# A nanobody against a plant RRM domain

The target is an RRM (RNA recognition motif) domain-containing protein from the flowering plant group Mesangiospermae, and the sequence here may be just one domain of it. The binding site is largely helical.

Target sequence: MDCVVQNYTAGNPAPVLYVKNLAKDVIADDFYYIFGSLFGSVEAAKSGLQVKLMQEGRMRGQAFLTFPSIELAHLALNRVNGYVLKGKPMIIQFGRNPLLLKLDLVHLLYNR

Starting nanobody: QVQLQESGGGLVQAGSSLRLACAATGSGFIISLMGWYRQAPGKQRGMVAIIFSSGSTQYADSVKGRFTISRDNAKNTVYLQMNSLKPEDTATYYCHAAVRYRYSSSNRLYEYWGQGTQVTVSS

Predicted complex (target, then binder):
């Protein structure tokens, strides 16, 4: 995999978190439970947090978590980076919104 | 180092109002967000209200329309106006702040919590 648009520098906050090192039995509900207190309840997390869990291919064991705001994503990263979920510590960094990444690729193609 | 001091809790009857205050003190910090969380016995601590540095706010569904968070930026103080209180609002309320330090080369947030103030609502 050559992800030339994966430009995640430390300290560049974004509303998306990129999660790696997930145990194979992790499911989307695990994230809603983890972030329930941040959203006020598990139900609020289900409506406010978008979870894109990669279960196949090269990105297996990875997820993108989209938060309603940059500040909330930043707080979430600060609280749970390194948290052991189902036996494996999560590695979390700021990610790019998948839609914005798609738009960036179109932009690069047009401006070449 | 930031210290958070809450005030304004107490015992009130259902239908009453309370106003909580939380002052952040220390030097060299910039507040990213402040807010209130609450924890009742046997339940996890959950968000009640957050005010972001932008001024936008977020509320738990259970308190929308009854609680209002506001901020005095000059004093680094947030307030929680709690109207139409119900017995289910009974909890320990914790002030929370997430800050950056002005002279840090890092974007790391530092979280601080108050000691908690009890709000008890009787029927």
């Amino acid at each position: 995999m050559d992800c030339v648009v994966q430009n995640y520098t430390a300290g560049n906050p974004a509303p998306v978190l990129y999660v790696k090192n997930l145990a194979k039995d992790v499911i989307a509900d695990d994230f809603y439970y983890i972030f329930g207190s941040l959203f006020g309840s598990v139900e609020a997390a289900k409506s406010g947090l978008q979870v894109k869990l990669m279960q196949e291919g090269r990105m297996r064991g990875q997820a993108f978590l989209t938060f309603p705001s940059i500040e909330l994503a930043h707080l979430a990263l600060n609280r749970v980076n390194g948290y052991v979920l189902k036996g494996k510590p999560m590695i979390i960094q700021f990610g790019r919104n998948p839609l914005l990444l798609k738009l960036d690729l179109v932009h690069l193609l047009y401006n070449r | 180092q930031v210290q958070l001091q809450e005030s304004g809790g107490g015992l009130v009857q259902a239908g009453s109002s309370l106003r909580l205050a939380c002052a952040a003190t220390g030097s060299g910090f910039i507040i990213s967000l402040m807010g209130w969380y609450r924890q009742a016995p046997g339940k996890q601590r959950g968000m009640v209200a957050i005010i972001f540095s932008s001024g936008s706010t977020q509320y738990a569904d259970s308190v929308k329309g009854r609680f209002t968070i506001s901020r005095d930026n000059a004093k680094n103080t947030v307030y929680l106006q709690m109207n139409s209180l119900k017995p289910e609002d009974t909890a320990t309320y914790y002030c929370h702040a997430a800050v950056r330090y002005r002279y840090s080369s890092s974007n790391r947030l530092y979280e601080y919590w108050g000691q908690g103030t009890q709000v008890t609502v009787s029927s």

On the target, the site takes in a helical stretch from Glu71 to Arg79, another from Ser37 to Phe39, the loop residues Gly40 and Ser69, and the strand residue Phe94. Numbering runs sequentially along each chain, not by an antibody scheme.

Every structure here, and every gain, loss or draw, is a computed estimate and not a measurement. Each trial mutates the current lead, the best design so far, and is compared with it.

## The binder's loops along the target helix

Does L109Y, in the binder's CDR3, help or harm binding? It is predicted to harm it. Leu109 rests against the target's His74 and Asn78, and its backbone hydrogen-bonds to Asn78. With tyrosine, no reliable complex emerges, perhaps because the long, rigid ring does not fit there. The starting design remains the current lead.

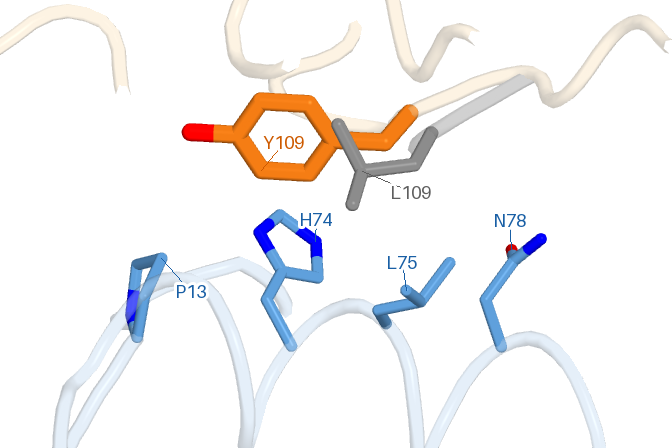
L109Y laid onto the earlier pose near the target's Pro13, His74, Leu75 and Asn78, with the old side chain gray, the new one orange and target residues blue. Only one of the repeated predictions is pictured each time, with dashes for its possible hydrogen bonds; the discussion ignores those that don't recur across predictions.

Is F52D, in CDR2, a favourable change? The prediction is neutral, so it is not kept. Phe52 lies against the target's Glu71, and aspartate keeps that contact while bringing a negative charge close to another. The ring seems dispensable, and any repulsion is either mild or offset by something else.

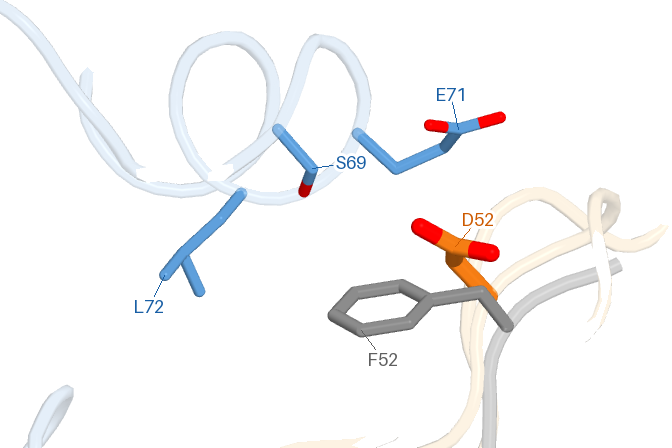
F52D beside the target's Ser69, Glu71 and Leu72.

Does L109T make the binder stick better? No, predicted binding gets worse, and the mutation is dropped. The variant has no dependable pose. Threonine is shorter and more polar than leucine, so it probably covers the target's His74 and Asn78 less well.

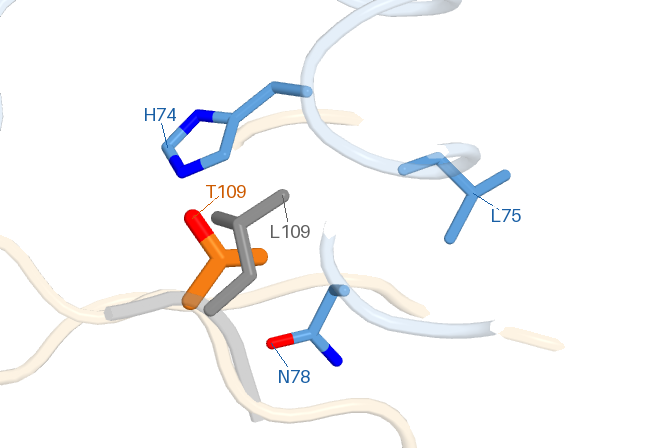
L109T laid onto the earlier pose by the target's His74, Leu75 and Asn78.

Would you expect E111D, in CDR3, to help the binder engage? It is expected to hinder engagement, and the glutamate stays. Glu111 lies against the target's Leu75 and Arg79, hydrogen-bonds to Asn78 and forms a salt bridge with Arg79. Aspartate keeps the charge but is one carbon shorter, and its pose is uncertain. Reach appears to matter as well as charge.

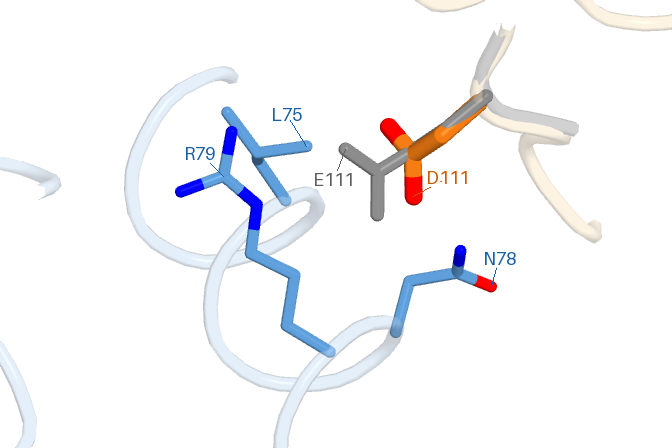
E111D laid onto the earlier pose by the target's Leu75, Asn78 and Arg79.

## The surface around the target's Leu75

Suppose L33K is swapped into CDR1: is that an upgrade? It is a predicted downgrade and is set aside. Leu33 sits against the target's Glu71 and Leu75. Lysine could in principle pair with the glutamate, but no convincing complex forms. A likely cost is placing a charge where a nonpolar side chain meets Leu75.

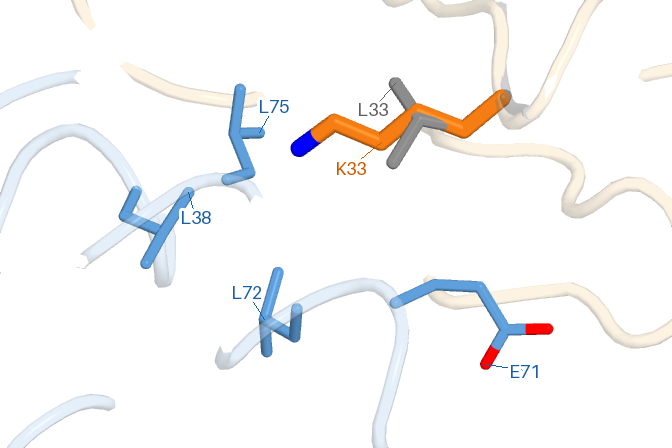
L33K laid onto the earlier pose among the target's Leu38, Glu71, Leu72 and Leu75.

Does H96Y, at the base of CDR3, help or harm? By the prediction it harms, so the histidine is retained. His96 also leans on the target's Leu75, and the tyrosine variant cannot be placed with confidence. The larger ring may crowd a spot that several binder side chains already share.

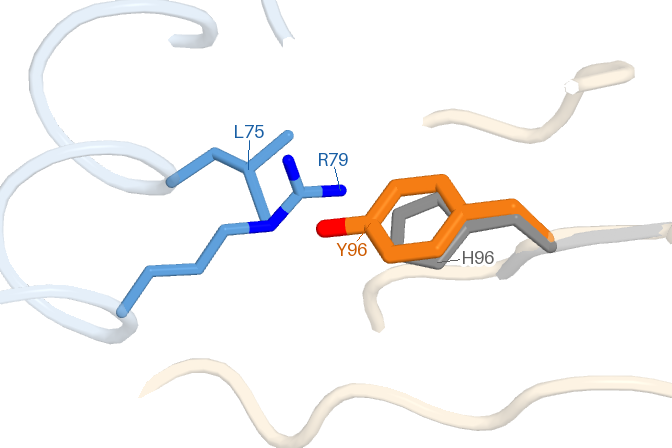
H96Y laid onto the earlier pose near the target's Leu75 and Arg79.

Are L33W in CDR1 and I50H in CDR2 favourable together? No, the pair is computed to be unfavourable and is discarded. Leu33 contacts the target's Glu71 and Leu75, while Ile50 only grazes Leu38 and Leu72. The double mutant has no trustworthy pose. Tryptophan adds bulk and histidine adds polarity near leucines, but this trial cannot separate their effects.

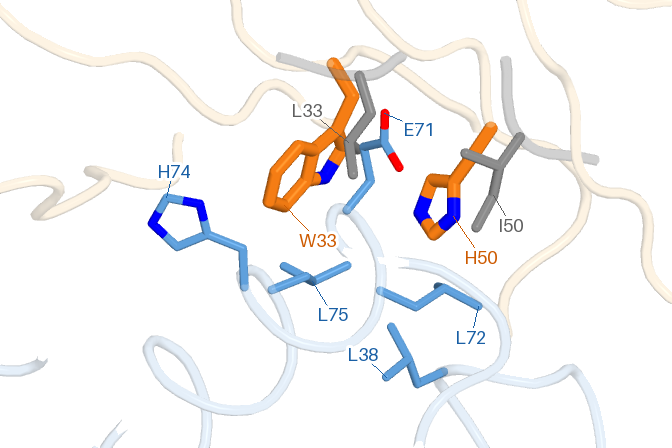
L33W and I50H with the target's Leu38, Glu71, Leu72, His74 and Leu75.

Does L109E, in CDR3, give a better grip on the target? No, modelled binding worsens, and the current lead stands. Leucine's fit against the target's His74 and Asn78 gives way to an uncertain pose. Glutamate has enough length, but its carboxylate is probably costly to bury there.

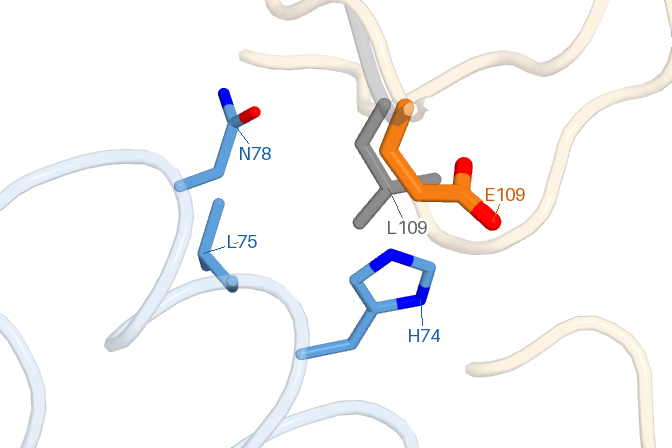
L109E laid onto the earlier pose next to the target's His74, Leu75 and Asn78.

Should L109G help engagement? It is predicted to hinder it and is not adopted. Glycine removes the side chain that meets the target's His74 and Asn78, and may also loosen the loop. The resulting complex is too uncertain to interpret.

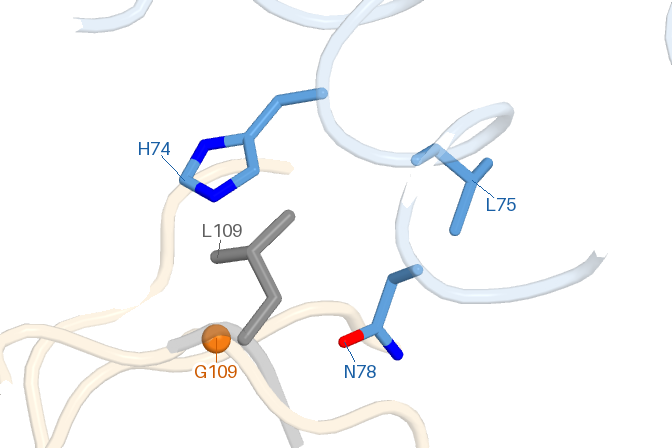
L109G laid onto the earlier pose opposite the target's His74, Leu75 and Asn78.

Would L109A be an upgrade? No, it is a computed downgrade, again without a reliable pose, and Leu109 stays. Alanine is nonpolar and could still make the backbone hydrogen bond to the target's Asn78, yet that seems insufficient. Taken together, the substitutions here suggest that leucine's size, shape and nonpolar surface all count.

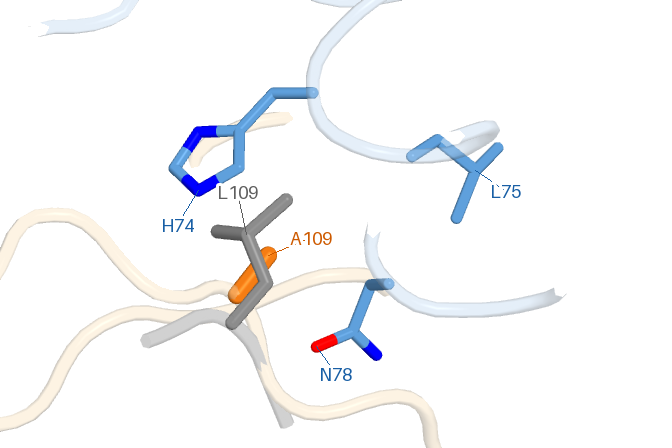
L109A laid onto the earlier pose facing the target's His74, Leu75 and Asn78.

## The edges of the site

Does Q58M, in CDR2, help or harm? It is predicted to help, and this variant becomes the current lead. Gln58 only brushes the target's Phe39 and Leu72, whereas methionine settles against both. A flexible, nonpolar side chain plausibly suits this hydrophobic patch better than an amide does. Elsewhere, the binder's Ser53 gains a hydrogen bond to the target's Glu71.

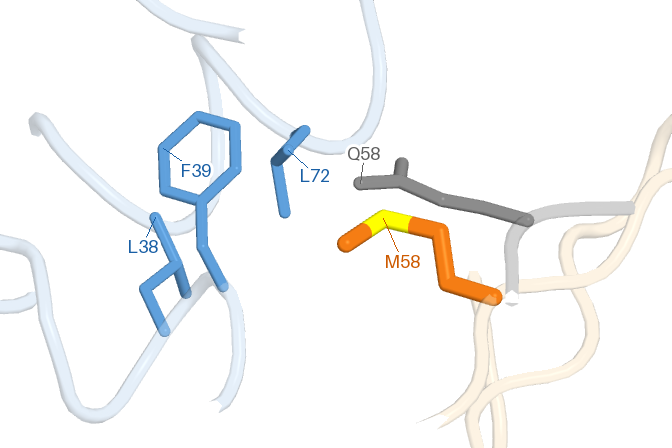
Q58M by the target's Leu38, Phe39 and Leu72.

Is S105T, in CDR3, a favourable change? It is modelled as neither favourable nor harmful, and is not carried forward. Ser105 makes only glancing contact with the target's Tyr8, and threonine has no lasting contact at all. The position seems to contribute little with either residue.

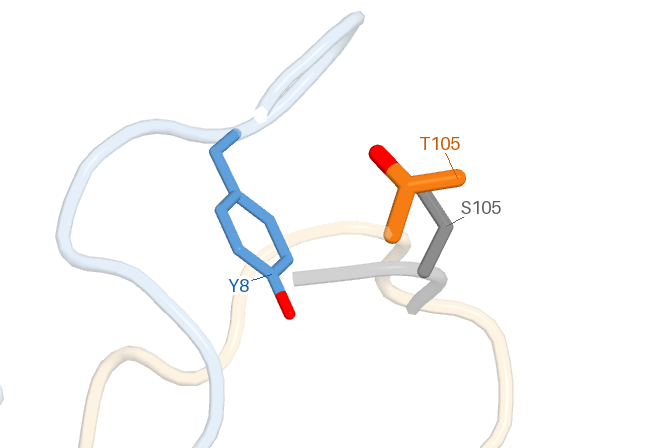
S105T near the target's Tyr8.

## CDR3 and the residues facing the target's Glu71

Do F52H in CDR2 and E111Y in CDR3 together make the binder stick better? No, predicted binding becomes far worse, and both are dropped. In the current lead, Phe52 lies against the target's Glu71 and Leu72, while Glu111 contacts Leu75 and forms its salt bridge with Arg79. The variant has no credible pose. Tyrosine cannot supply that salt bridge, which is a plausible cost, but neither mutation is tested alone.

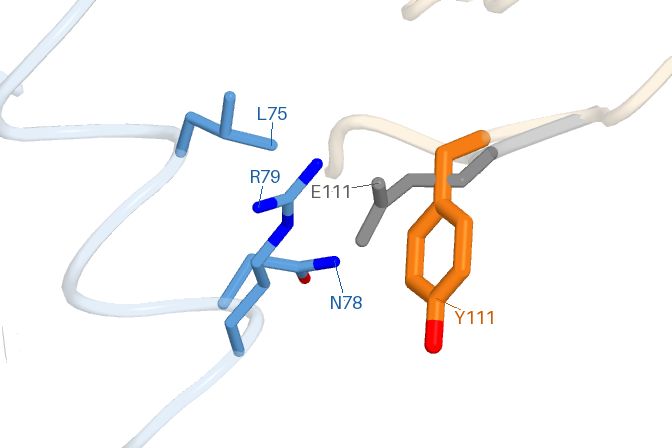
E111Y laid onto the earlier pose by the target's Leu75, Asn78 and Arg79.

Would you expect S32N in CDR1 and N107L in CDR3 to help engagement? Yes, the pair is predicted to help, and both enter the current lead. Ser32 hardly reaches the target's Glu71, while the longer asparagine rests against it. Leu107 keeps what Asn107 has in the preceding lead, a contact with the target's Pro13 and a backbone hydrogen bond to His74, but offers the proline a nonpolar surface. The binder's Ser54 also gains a hydrogen bond to Glu71. Either mutation, or both, could be responsible.

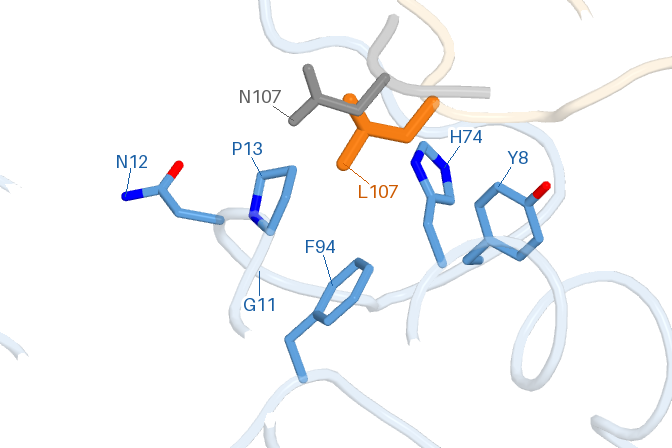
N107L among the target's Tyr8, Gly11, Asn12, Pro13, His74 and Phe94.

Suppose R108K goes into CDR3: is that an upgrade? The prediction is more of a wash, so the arginine stays. Arg108 lies against the target's Asn7, whereas lysine just skims Asn78, and the binder's Leu33 picks up contact with Glu71. The charge is conserved, and these small shifts appear to matter little or to cancel.

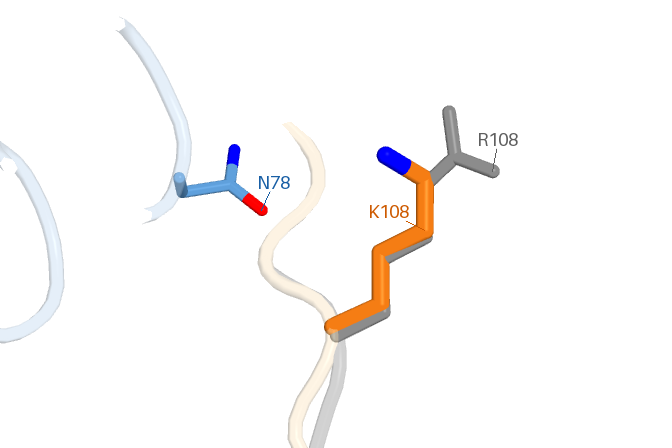
R108K near the target's Asn78, with the old binder laid onto the new pose.

Does F52V, in CDR2, help or harm? It is predicted to help greatly, and it joins the current lead. Phe52 touches the target's Glu71 and Leu72, and valine keeps only the Glu71 contact, so the contacts alone do not explain the gain. A compact side chain may let CDR2 sit more comfortably. Aspartate is also small but brings a like charge to Glu71, which could account for its neutral result, although that trial uses an earlier lead.

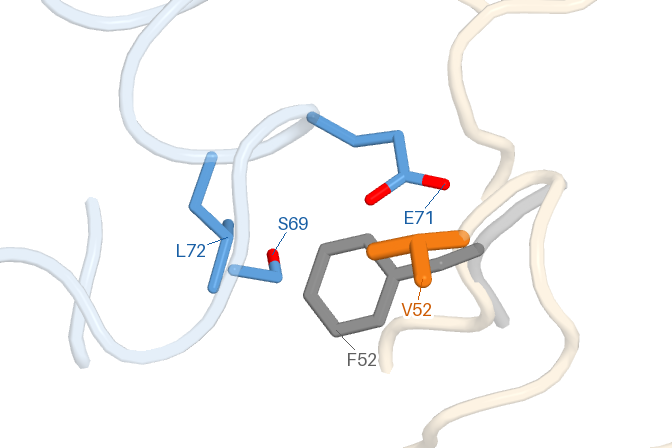
F52V beside the target's Ser69, Glu71 and Leu72.

## The whole interface

The best design carries S32N, F52V, Q58M and N107L. Its predicted binding is far better than that of the start, and its interface is modelled with confidence.

Final nanobody: QVQLQESGGGLVQAGSSLRLACAATGSGFIINLMGWYRQAPGKQRGMVAIIVSSGSTMYADSVKGRFTISRDNAKNTVYLQMNSLKPEDTATYYCHAAVRYRYSSSLRLYEYWGQGTQVTVSS

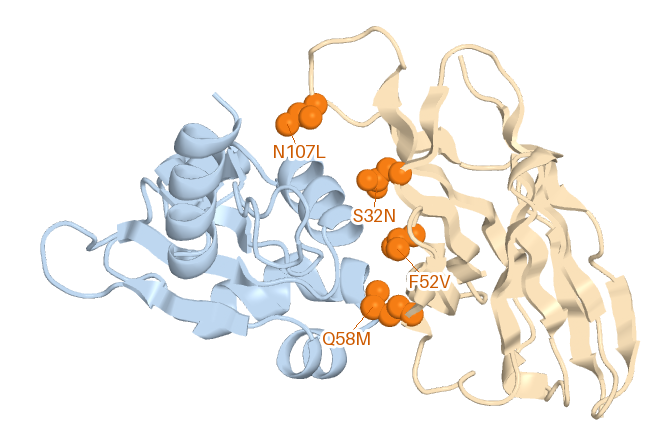
The final complex, with the target pale blue, the binder pale orange and the side chains that differ from the start as orange spheres.

## What this target wants from a binder

Along the target's His74 to Arg79 stretch, the predictions favor leucine at binder position 109, covering His74, Leu75 and Asn78, and glutamate at 111, long enough to pair with Arg79. Leu33 suits the target's Leu75, and histidine is preferred to tyrosine at 96. Leu107 keeps a backbone hydrogen bond to His74 and meets Phe94 in the final model, though its benefit is seen only together with Asn32.

Around the target's Glu71, they favor a small nonpolar valine at 52, with Ser53 and Ser54 supplying hydrogen bonds and Asn32 alongside. The target's Phe39 and Leu72 are better matched by methionine than by glutamine at 58, and the binder's framework Met47 rests nearby on Gly40.

The predictions argue against shrinking, enlarging or charging Leu109, shortening Glu111, and putting lysine at 33. They also disfavor the pairs L33W with I50H and F52H with E111Y. Conservative swaps at 105 and 108 offer no predicted gain.